# Antibody Fv variants against Acinetobacter chorismate mutase

The target is chorismate mutase from Acinetobacter: MTHQKCNSLAEVRQQIDQIDRALIELVAARQAYVDQAVAFKSSRAEAPAPQRVEQVIAQVRQHAEAFSADADLVEKLYRQMIQHFIERELEHLPD

The starting Fv, numbered sequentially along each chain: VH: QVQLVQSGAEVKKPGASVKVSCKAFGYTFNIPVIHWVRQAPGQGLEWVGWIYINKGKTNYAQKFQGRVTMTRDTSISTAYMELSRLRSDDTAVYYCARPELTRLTFDIWGQGTMVTVSS VL: DIQMTQSPSSVSASVGDRVTIACRASESVESWLNWYQQRPGKAPQLLIYAANFLHSGVPSRFSGSGSGTDFTLTINSLQPEDFATYYCQQLNLRSSTFGGGTKLEIK

Structure prediction before any mutation:
């Protein structure tokens, strides 16, 4: 993947700002689908299966390698997102 | 880097209550849940319950229902477990532990608090 | 409540031996099963999570297997530092239960 060559710190920051906007749109889309999944899990009231979590982590690490991103960073970010949704489930446990 | 530091050893008489504290230290201080586990001398581990730090919701093992109360003070990053109407068989080391939620493990434990109940 | 039955309660073994410890749940816990090592006077330390994933820094001589109700911890080629007590644990968002423990002693 080719990235623009920047000639100043200001140009670098402008590129990052554009990327950040796109990133937040994707986070929102991901959240919307995770929220849909809640309807299918409500009768079970359980965390995601541990194999599913590890599959997601393996998958995003593989994507990170394919795109020359830092796989350890990507894993950390994804575990924080997954933890957030597990915390939401904990808040809504029956009883 | 992340640590749970518990209050010191306690000696109590039967019928009294004890309150053990567990203070969290470290860079990642967002600890959503604290669990409590005890271990009587020479015995195995026994789960007591958990407290959700944000909202104070609790769940207790049935054995301790009615005798245990878990609370927290978010301003000083501290969770508490209080056990009432103590009996000699409540003599144990009491641990607090943090679950890592994406793996559902206790990856960080406090150092333990010895509670001795004797006449 | 889910009950966790661990066997054997103790085992004597020598350095270099292979040891297997069993844990049985009273109902399915899927793969929500952890293994801990505890040395005298210390808090337990995580070895294995989700039945078969090694915790960071745990030697590869430790392995876990099983799902549902029947689980095992295997230690290949015992080392002197492996003589300790081992616990299985079921943990989900609602509650937790520990097995009774297995004390691994030097022969």
């Amino acid at each position: 993947m080719t990235h623009q060559k920047c000639n100043s710190l200001a140009e670098v920051r402008q590129q990052i700002d554009q990327i950040d906007r796109a990133l937040i749109e994707l986070v929102a889309a991901r959240q919307a689908y995770v929220d849909q999944a809640v309807a299918f899990k409500s009768s079970r009231a359980e965390a995601p299966a541990p194999q599913r979590v590890e599959q997601v982590i393996a998958q995003v690490r593989q994507h990170a390698e394919a795109f020359s991103a830092d796989a350890d960073l990507v894993e950390k970010l994804y575990r924080q997102m997954i933890q957030h949704f597990i915390e939401r489930e904990l808040e809504h446990l029956p009883d | 880097q992340v640590q749970l530091v518990q209050s010191g050893a306690e000696v109590k008489k039967p019928g009294a209550s004890v309150k053990v504290s567990c203070k969290a230290f470290g860079y990642t201080f967002n600890i959503p849940v604290i669990h409590w586990v005890r271990q009587a001398p020479g015995q195995g581990l026994e789960w007591v319950g958990w407290i959700y730090i944000n909202k104070g919701k609790t769940n207790y093992a049935q054995k301790f229902q009615g005798r245990v109360t878990m609370t927290r003070d978010t301003s000083i990053s501290t969770a508490y477990m209080e056990l009432s109407r103590l009996r000699s068989d409540d003599t144990a080391v009491y641990y607090c532990a943090r679950p890592e939620l994406t793996r559902l493990t206790f990856d960080i434990w406090g150092q333990g608090t010895m509670v001795t109940v004797s006449s | 409540d889910i009950q966790m039955t661990q066997s054997p309660s103790s085992v004597s073994a020598s350095v270099g031996d292979r040891v297997t410890i069993a844990c049985r749940a009273s109902e399915s816990v899927e793969s929500w099963l952890n293994w801990y090592q505890q040395r005298p006077g210390k808090a337990p330390q995580l070895l294995i999570y989700a039945a078969n994933f090694l915790h960071s820094g745990v030697p590869s001589r430790f392995s876990g297997s099983g799902s549902g109700t029947d689980f095992t911890l295997t230690i290949n080629s015992l080392q002197p530092e492996d003589f300790a007590t081992y616990y299985c644990q079921q943990l989900n968002l609602r509650s937790s239960t520990f097995g009774g423990g297995t004390k691994l002693e030097i022969k």

All structures and binding outcomes here are computed predictions, not measurements.

1. The first variant combines VH L101N and VL L93F. VH L101 rests against target Q83 and I86, and VL L93 against target E46, A47, I86 and E89. Prediction places the pair far below the starting design, with no reliable bound structure. A polar asparagine may lose nonpolar contact, or the phenylalanine may crowd its site, but their effects cannot be separated.

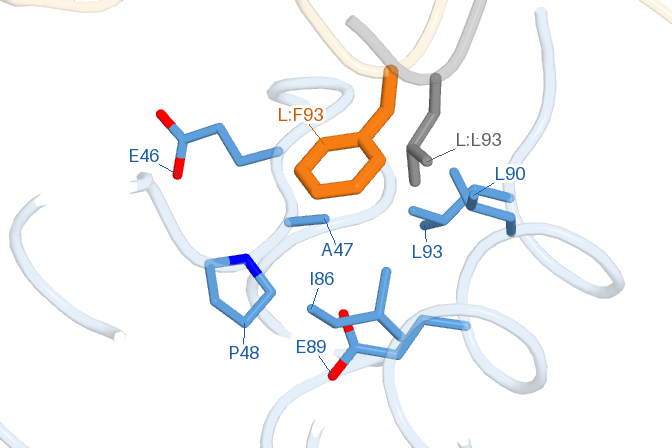
VL L93F near target E46, A47, I86 and E89, with the old side chain gray, the new one orange and target residues blue. The close-ups each come from a single predicted structure, whose polar contacts are dashed; only those that persist from model to model count as bonds in the text.

2. VL F53H replaces a CDR-L2 ring that lies against target E54. The mutation probably makes little difference to binding. Histidine keeps that contact, although VL A50 loses target P50, VL L93 loses target E89, and VL E30 moves away from the like-charged target E46. Either ring seems adequate, and the starting design stays.

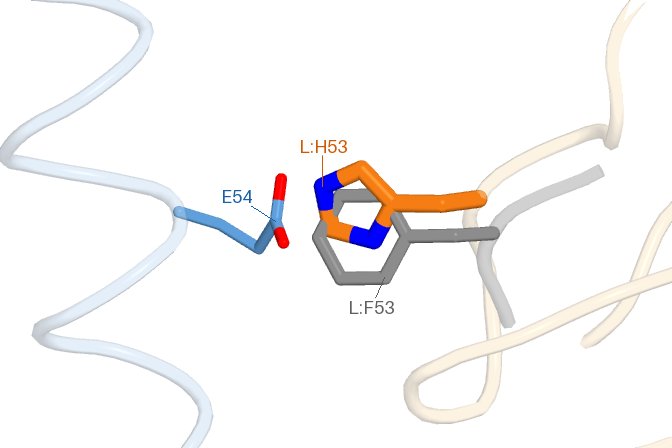
VL F53H beside target E54.

3. VL S31R changes a CDR-L1 serine that hydrogen-bonds to target Q51. If this mutation is made, the Fv is expected to bind worse. Its placement on the target becomes uncertain, so it is only an inference that a long, positive side chain suits this spot poorly.

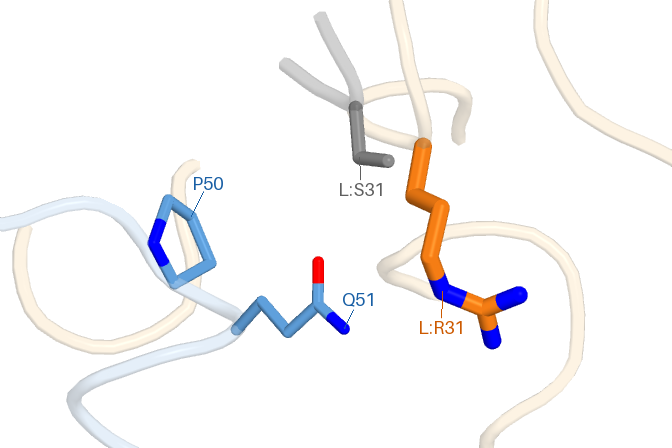
VL S31R with target P50 and Q51.

4. VL S31D puts aspartate in place of the same serine, the partner of target Q51. Against the starting design, it likely wins on binding and is carried forward. The aspartate sits against Q51 without the serine's hydrogen bond, suggesting that the fit or charge of a short acidic side chain is worth more than that bond.

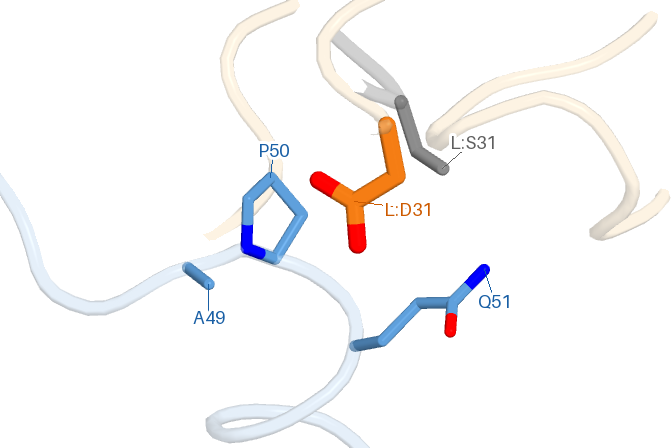
VL S31D with target A49, P50 and Q51.

5. VL A50 touches target P50 and hydrogen-bonds through its backbone to target Q51. With the mutation VL A50L, the predicted outcome is a steep decline from the best design so far. No dependable complex emerges. CDR-L2 probably approaches this helix too closely to leave room for leucine.

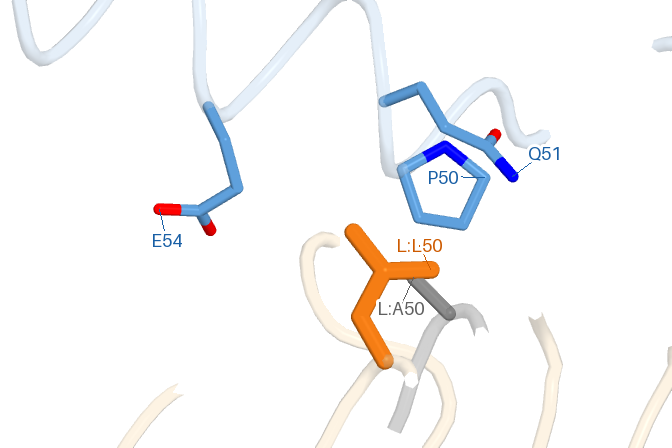
VL A50L with target P50, Q51 and E54.

6. VH L101I swaps the CDR-H3 leucine lying on target Q83 and I86 for its isomer. Modelling places it below the best design so far and leaves its binding position unresolved. Isoleucine is similarly hydrophobic but branches nearer the backbone, so shape appears to matter here.

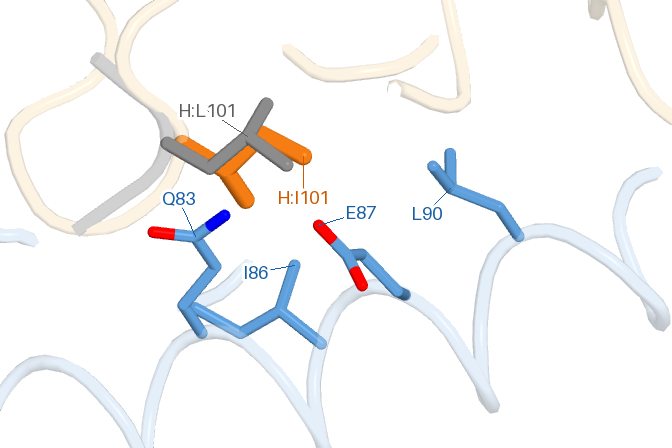
VH L101I with target Q83, I86, E87 and L90.

7. VH E100T alters a CDR-H3 glutamate that only grazes target Q83. The mutation probably impairs binding severely, and the complex cannot be modelled with confidence. So slight a contact does not explain the loss; the glutamate may instead help shape the loop.

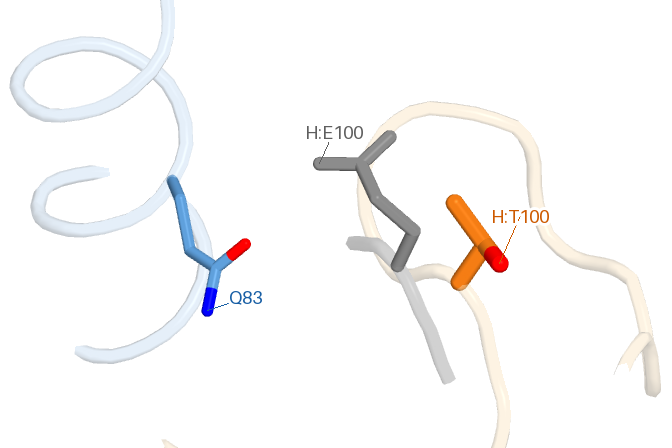
VH E100T near target Q83.

8. VH R103Y replaces an arginine that forms salt bridges with target E54 and E75 while lying against the like-charged target R79. With tyrosine there, the Fv is predicted to bind worse than the best design so far. There is no trustworthy structure to inspect, but a neutral ring cannot form those salt bridges, which is the likely cost.

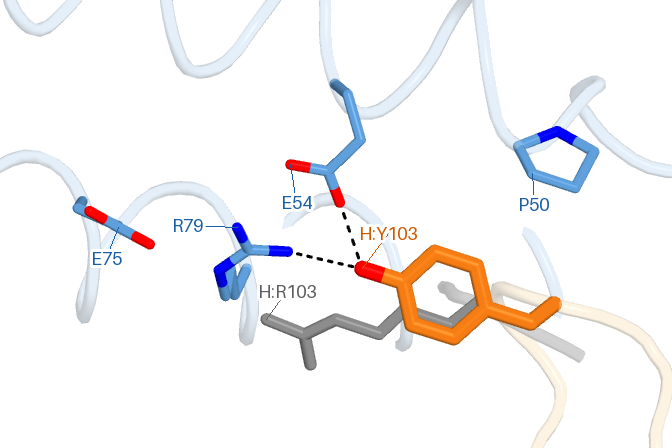
VH R103Y with target P50, E54, E75 and R79.

9. VH N54K changes a CDR-H2 asparagine in marginal contact with target E91. Against the best design so far, it likely comes out ahead on binding, and it is kept. The lysine also only brushes E91, while VL W32 gains contact with target A45. Direct contacts explain little, though a positive charge plausibly suits the acidic surface around target E87 and E91.

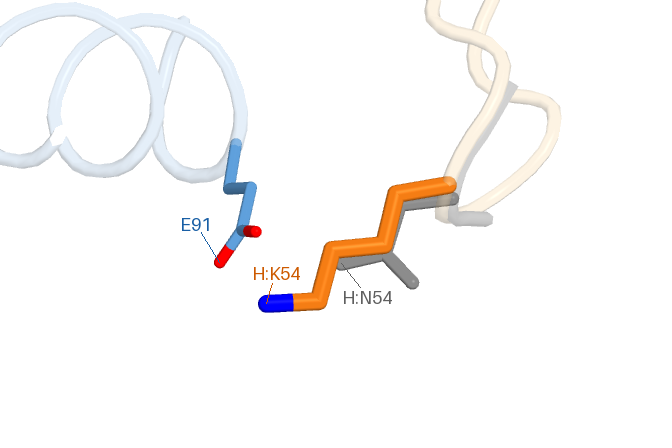
VH N54K near target E91.

10. VH L101I is now made in the design carrying VH K54, where the leucine still meets target Q83 and I86. The computed outcome is a decline in binding. Isoleucine reaches the same residues, so lost partners do not account for it. Leucine presumably fits the helix surface, or its own loop, more comfortably.

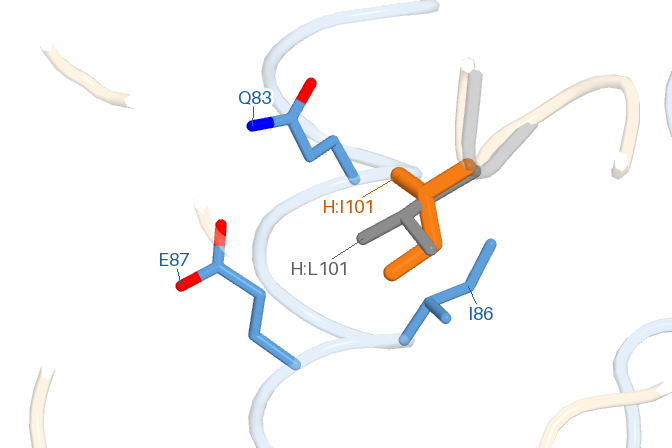
VH L101I with target Q83, I86 and E87.

11. VL D31S returns the aspartate resting on target Q51 to serine. Prediction ranks this variant below the best design so far. The serine only skims target P50 and Q51. Elsewhere, VH R103 loses its salt bridge to target E54, VH L104 leaves target P50, and VL E30 nears the like-charged target E46. The aspartate may therefore help seat both chains.

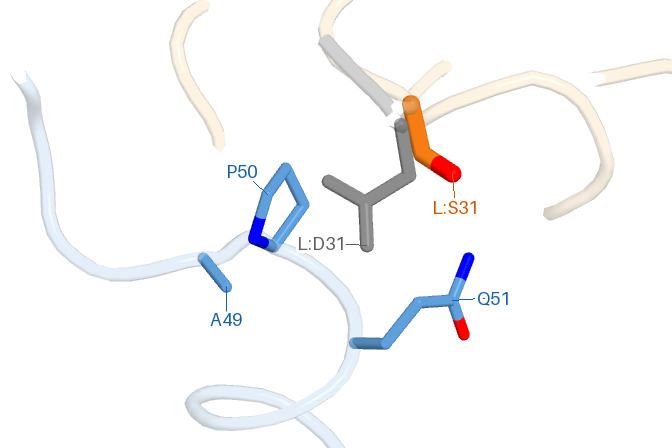
VL D31S with target A49, P50 and Q51.

12. VH L101T and VH R103N together replace the leucine on target Q83 and I86 and the arginine bridging target E54 and E75. The pair probably weakens binding greatly relative to the best design so far, and no clear bound arrangement is found. The shorter polar side chains plausibly give up both nonpolar contact and charge pairing, though each mutation's share is unknown.

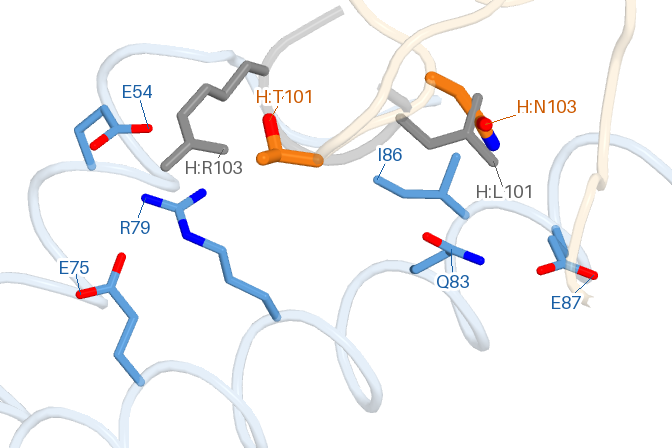
VH L101T and VH R103N laid onto the earlier design's pose, with target E54, E75, R79, Q83 and I86.

13. VL W32K comes with VL A51L. The tryptophan covers target A45, A49 and P50, while the alanine scarcely reaches target Q51. If both mutations are made, the Fv is expected to bind better than the best design so far, and both are carried forward. The lysine retains only P50, and the leucine remains peripheral. VL D31, however, gains contact with target A49 and P50 and a hydrogen bond to the target Q51 backbone. CDR-L1 may settle closer, but neither mutation can be credited alone.

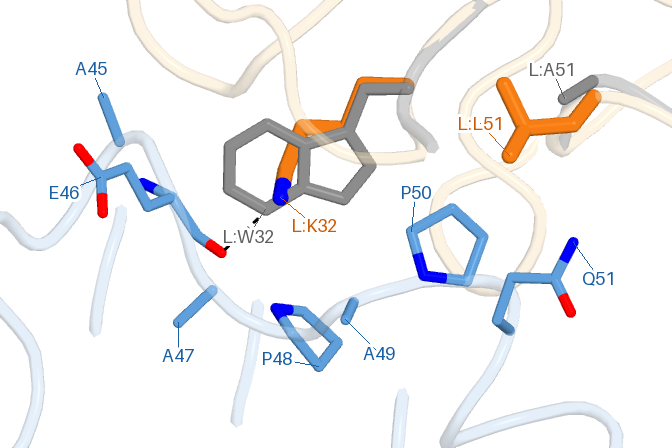
VL W32K and VL A51L along target residues A45 to Q51.

14. VH P99L changes a proline at the base of CDR-H3 that has no persistent contact with the target. Against the best design so far, it likely wins on binding and is retained. The leucine makes no steady contact either, but VH K54 and VH L101 both now reach target E87. The effect looks indirect, perhaps because removing proline's backbone constraint lets the loop adjust.

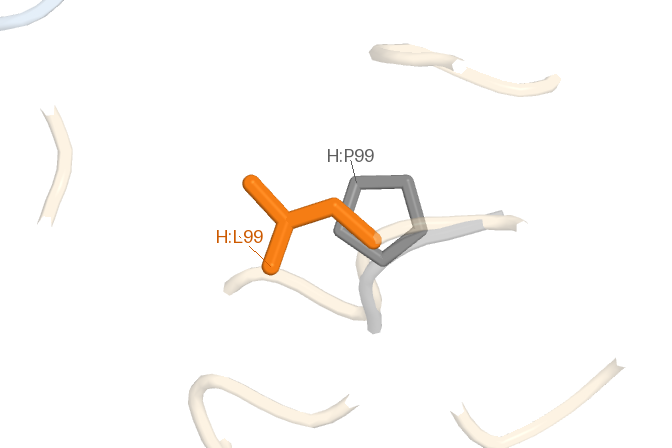
VH P99L, with no target residue close enough to be drawn.

15. VL K32 lies against target P50, and the mutation is VL K32Y. The predicted result is weaker binding than in the best design so far. Tyrosine touches target A49 and P50 and hydrogen-bonds to the target A47 backbone, but VL D31 loses P50 and VL L93 loses target E89. An aromatic ring here may gain its contacts at its neighbours' expense.

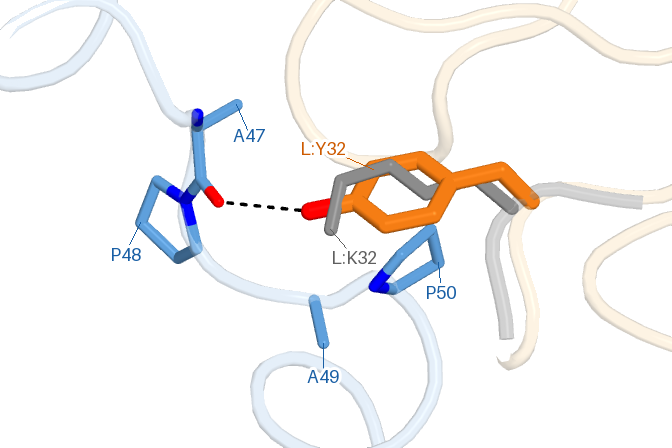
VL K32Y with target A47, P48, A49 and P50.

16. VH T102E is paired with VL E27D. The threonine hydrogen-bonds to target R79 and nestles among R79, I82 and Q83, while VL E27 just reaches target R44. Modelling puts this variant far below the best design so far. VH E102 forms a salt bridge with R79 but loses I82 and Q83, and VL D27 has no lasting contact. VH R103 also loses target E75 and R79, and VH K54 loses target E87. Disruption of CDR-H3 by the longer, charged side chain is plausible, though neither mutation is tested alone.

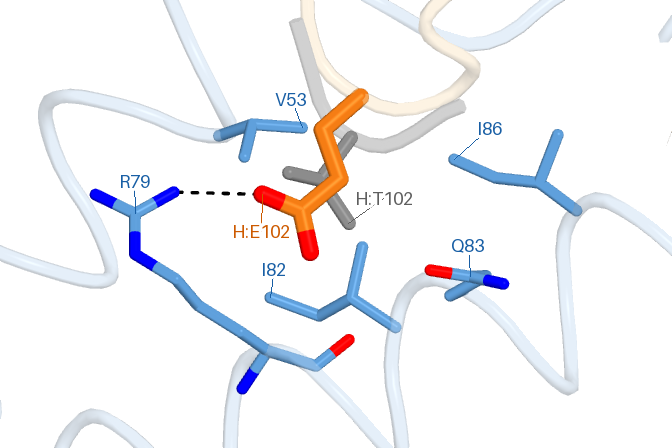
VH T102E with target R79, I82, Q83 and I86.

17. VL E30R reverses the charge of a glutamate close to the likewise negative target E46. The mutation probably leaves binding about level with the best design so far, and it is not kept. Arginine forms a salt bridge with E46, VL K32 gains hydrogen bonds to the target backbone at E46 and P48, and VH L104 meets P48. These gains do not explain the tie; the cost of ordering and desolvating the side chains may offset them.

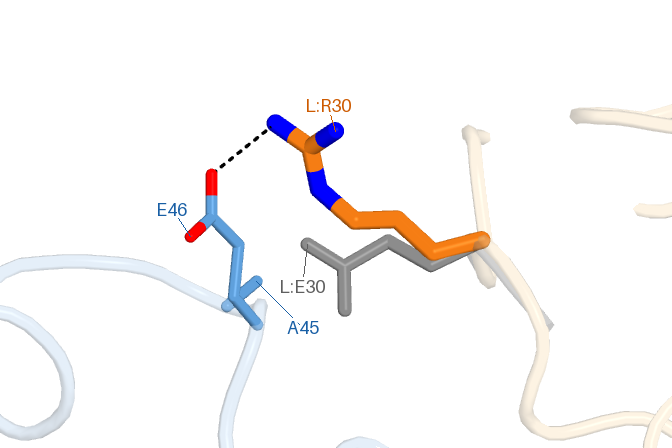
VL E30R with target A45 and E46.

The best design overall is variant 14, which carries VH N54K, VH P99L, VL S31D, VL W32K and VL A51L. It is predicted to bind far better than the start, with a confidently modelled interface.

Its sequence: VH: QVQLVQSGAEVKKPGASVKVSCKAFGYTFNIPVIHWVRQAPGQGLEWVGWIYIKKGKTNYAQKFQGRVTMTRDTSISTAYMELSRLRSDDTAVYYCARLELTRLTFDIWGQGTMVTVSS VL: DIQMTQSPSSVSASVGDRVTIACRASESVEDKLNWYQQRPGKAPQLLIYALNFLHSGVPSRFSGSGSGTDFTLTINSLQPEDFATYYCQQLNLRSSTFGGGTKLEIK

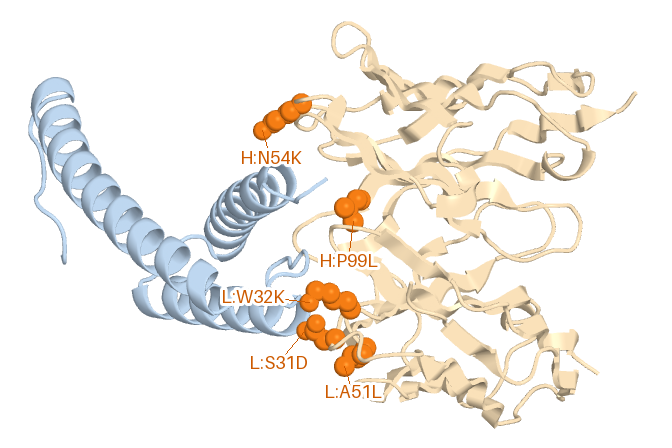
The whole final complex, with the target pale blue, the binder pale orange and side chains that differ from the start as orange spheres.

The predictions favor an interface built around CDR-H3. Leucine at VH 101 fits target Q83, I86 and E87, and arginine at VH 103 pairs with target E54 and E75. Between them, the compact VH T102 meets target R79, I82 and Q83. Leucine at VH 99 and glutamate at VH 100 are preferred despite little direct contact, possibly for loop shape.

Further along the target's last helix, the modelled complex uses aromatic and positive side chains. VH W50 and VH Y52 cover target L90, while VH K54 and VH K55 form salt bridges with target E87 and E91, respectively. Of these positions, only VH 54 is varied. VL L93 adds nonpolar contact between target A47 and that helix.

Around target P50 and Q51, the predictions favor a close approach, with alanine at VL 50, aspartate at VL 31 and lysine at VL 32, the last in a design that also carries VL L51. Histidine at VL 53 and arginine at VL 30 are tolerated without evident gain.

They argue against leucine's bulk at VL 50, arginine or serine at VL 31, tyrosine at VL 32, threonine at VH 100, even isoleucine at VH 101, and loss of the positive charge at VH 103. VL L93F and VH T102E remain suspect, having appeared only in pairs predicted to bind far worse. A new salt bridge or hydrogen bond does not by itself ensure better predicted binding, so each mutation is best judged by what happens across the whole interface.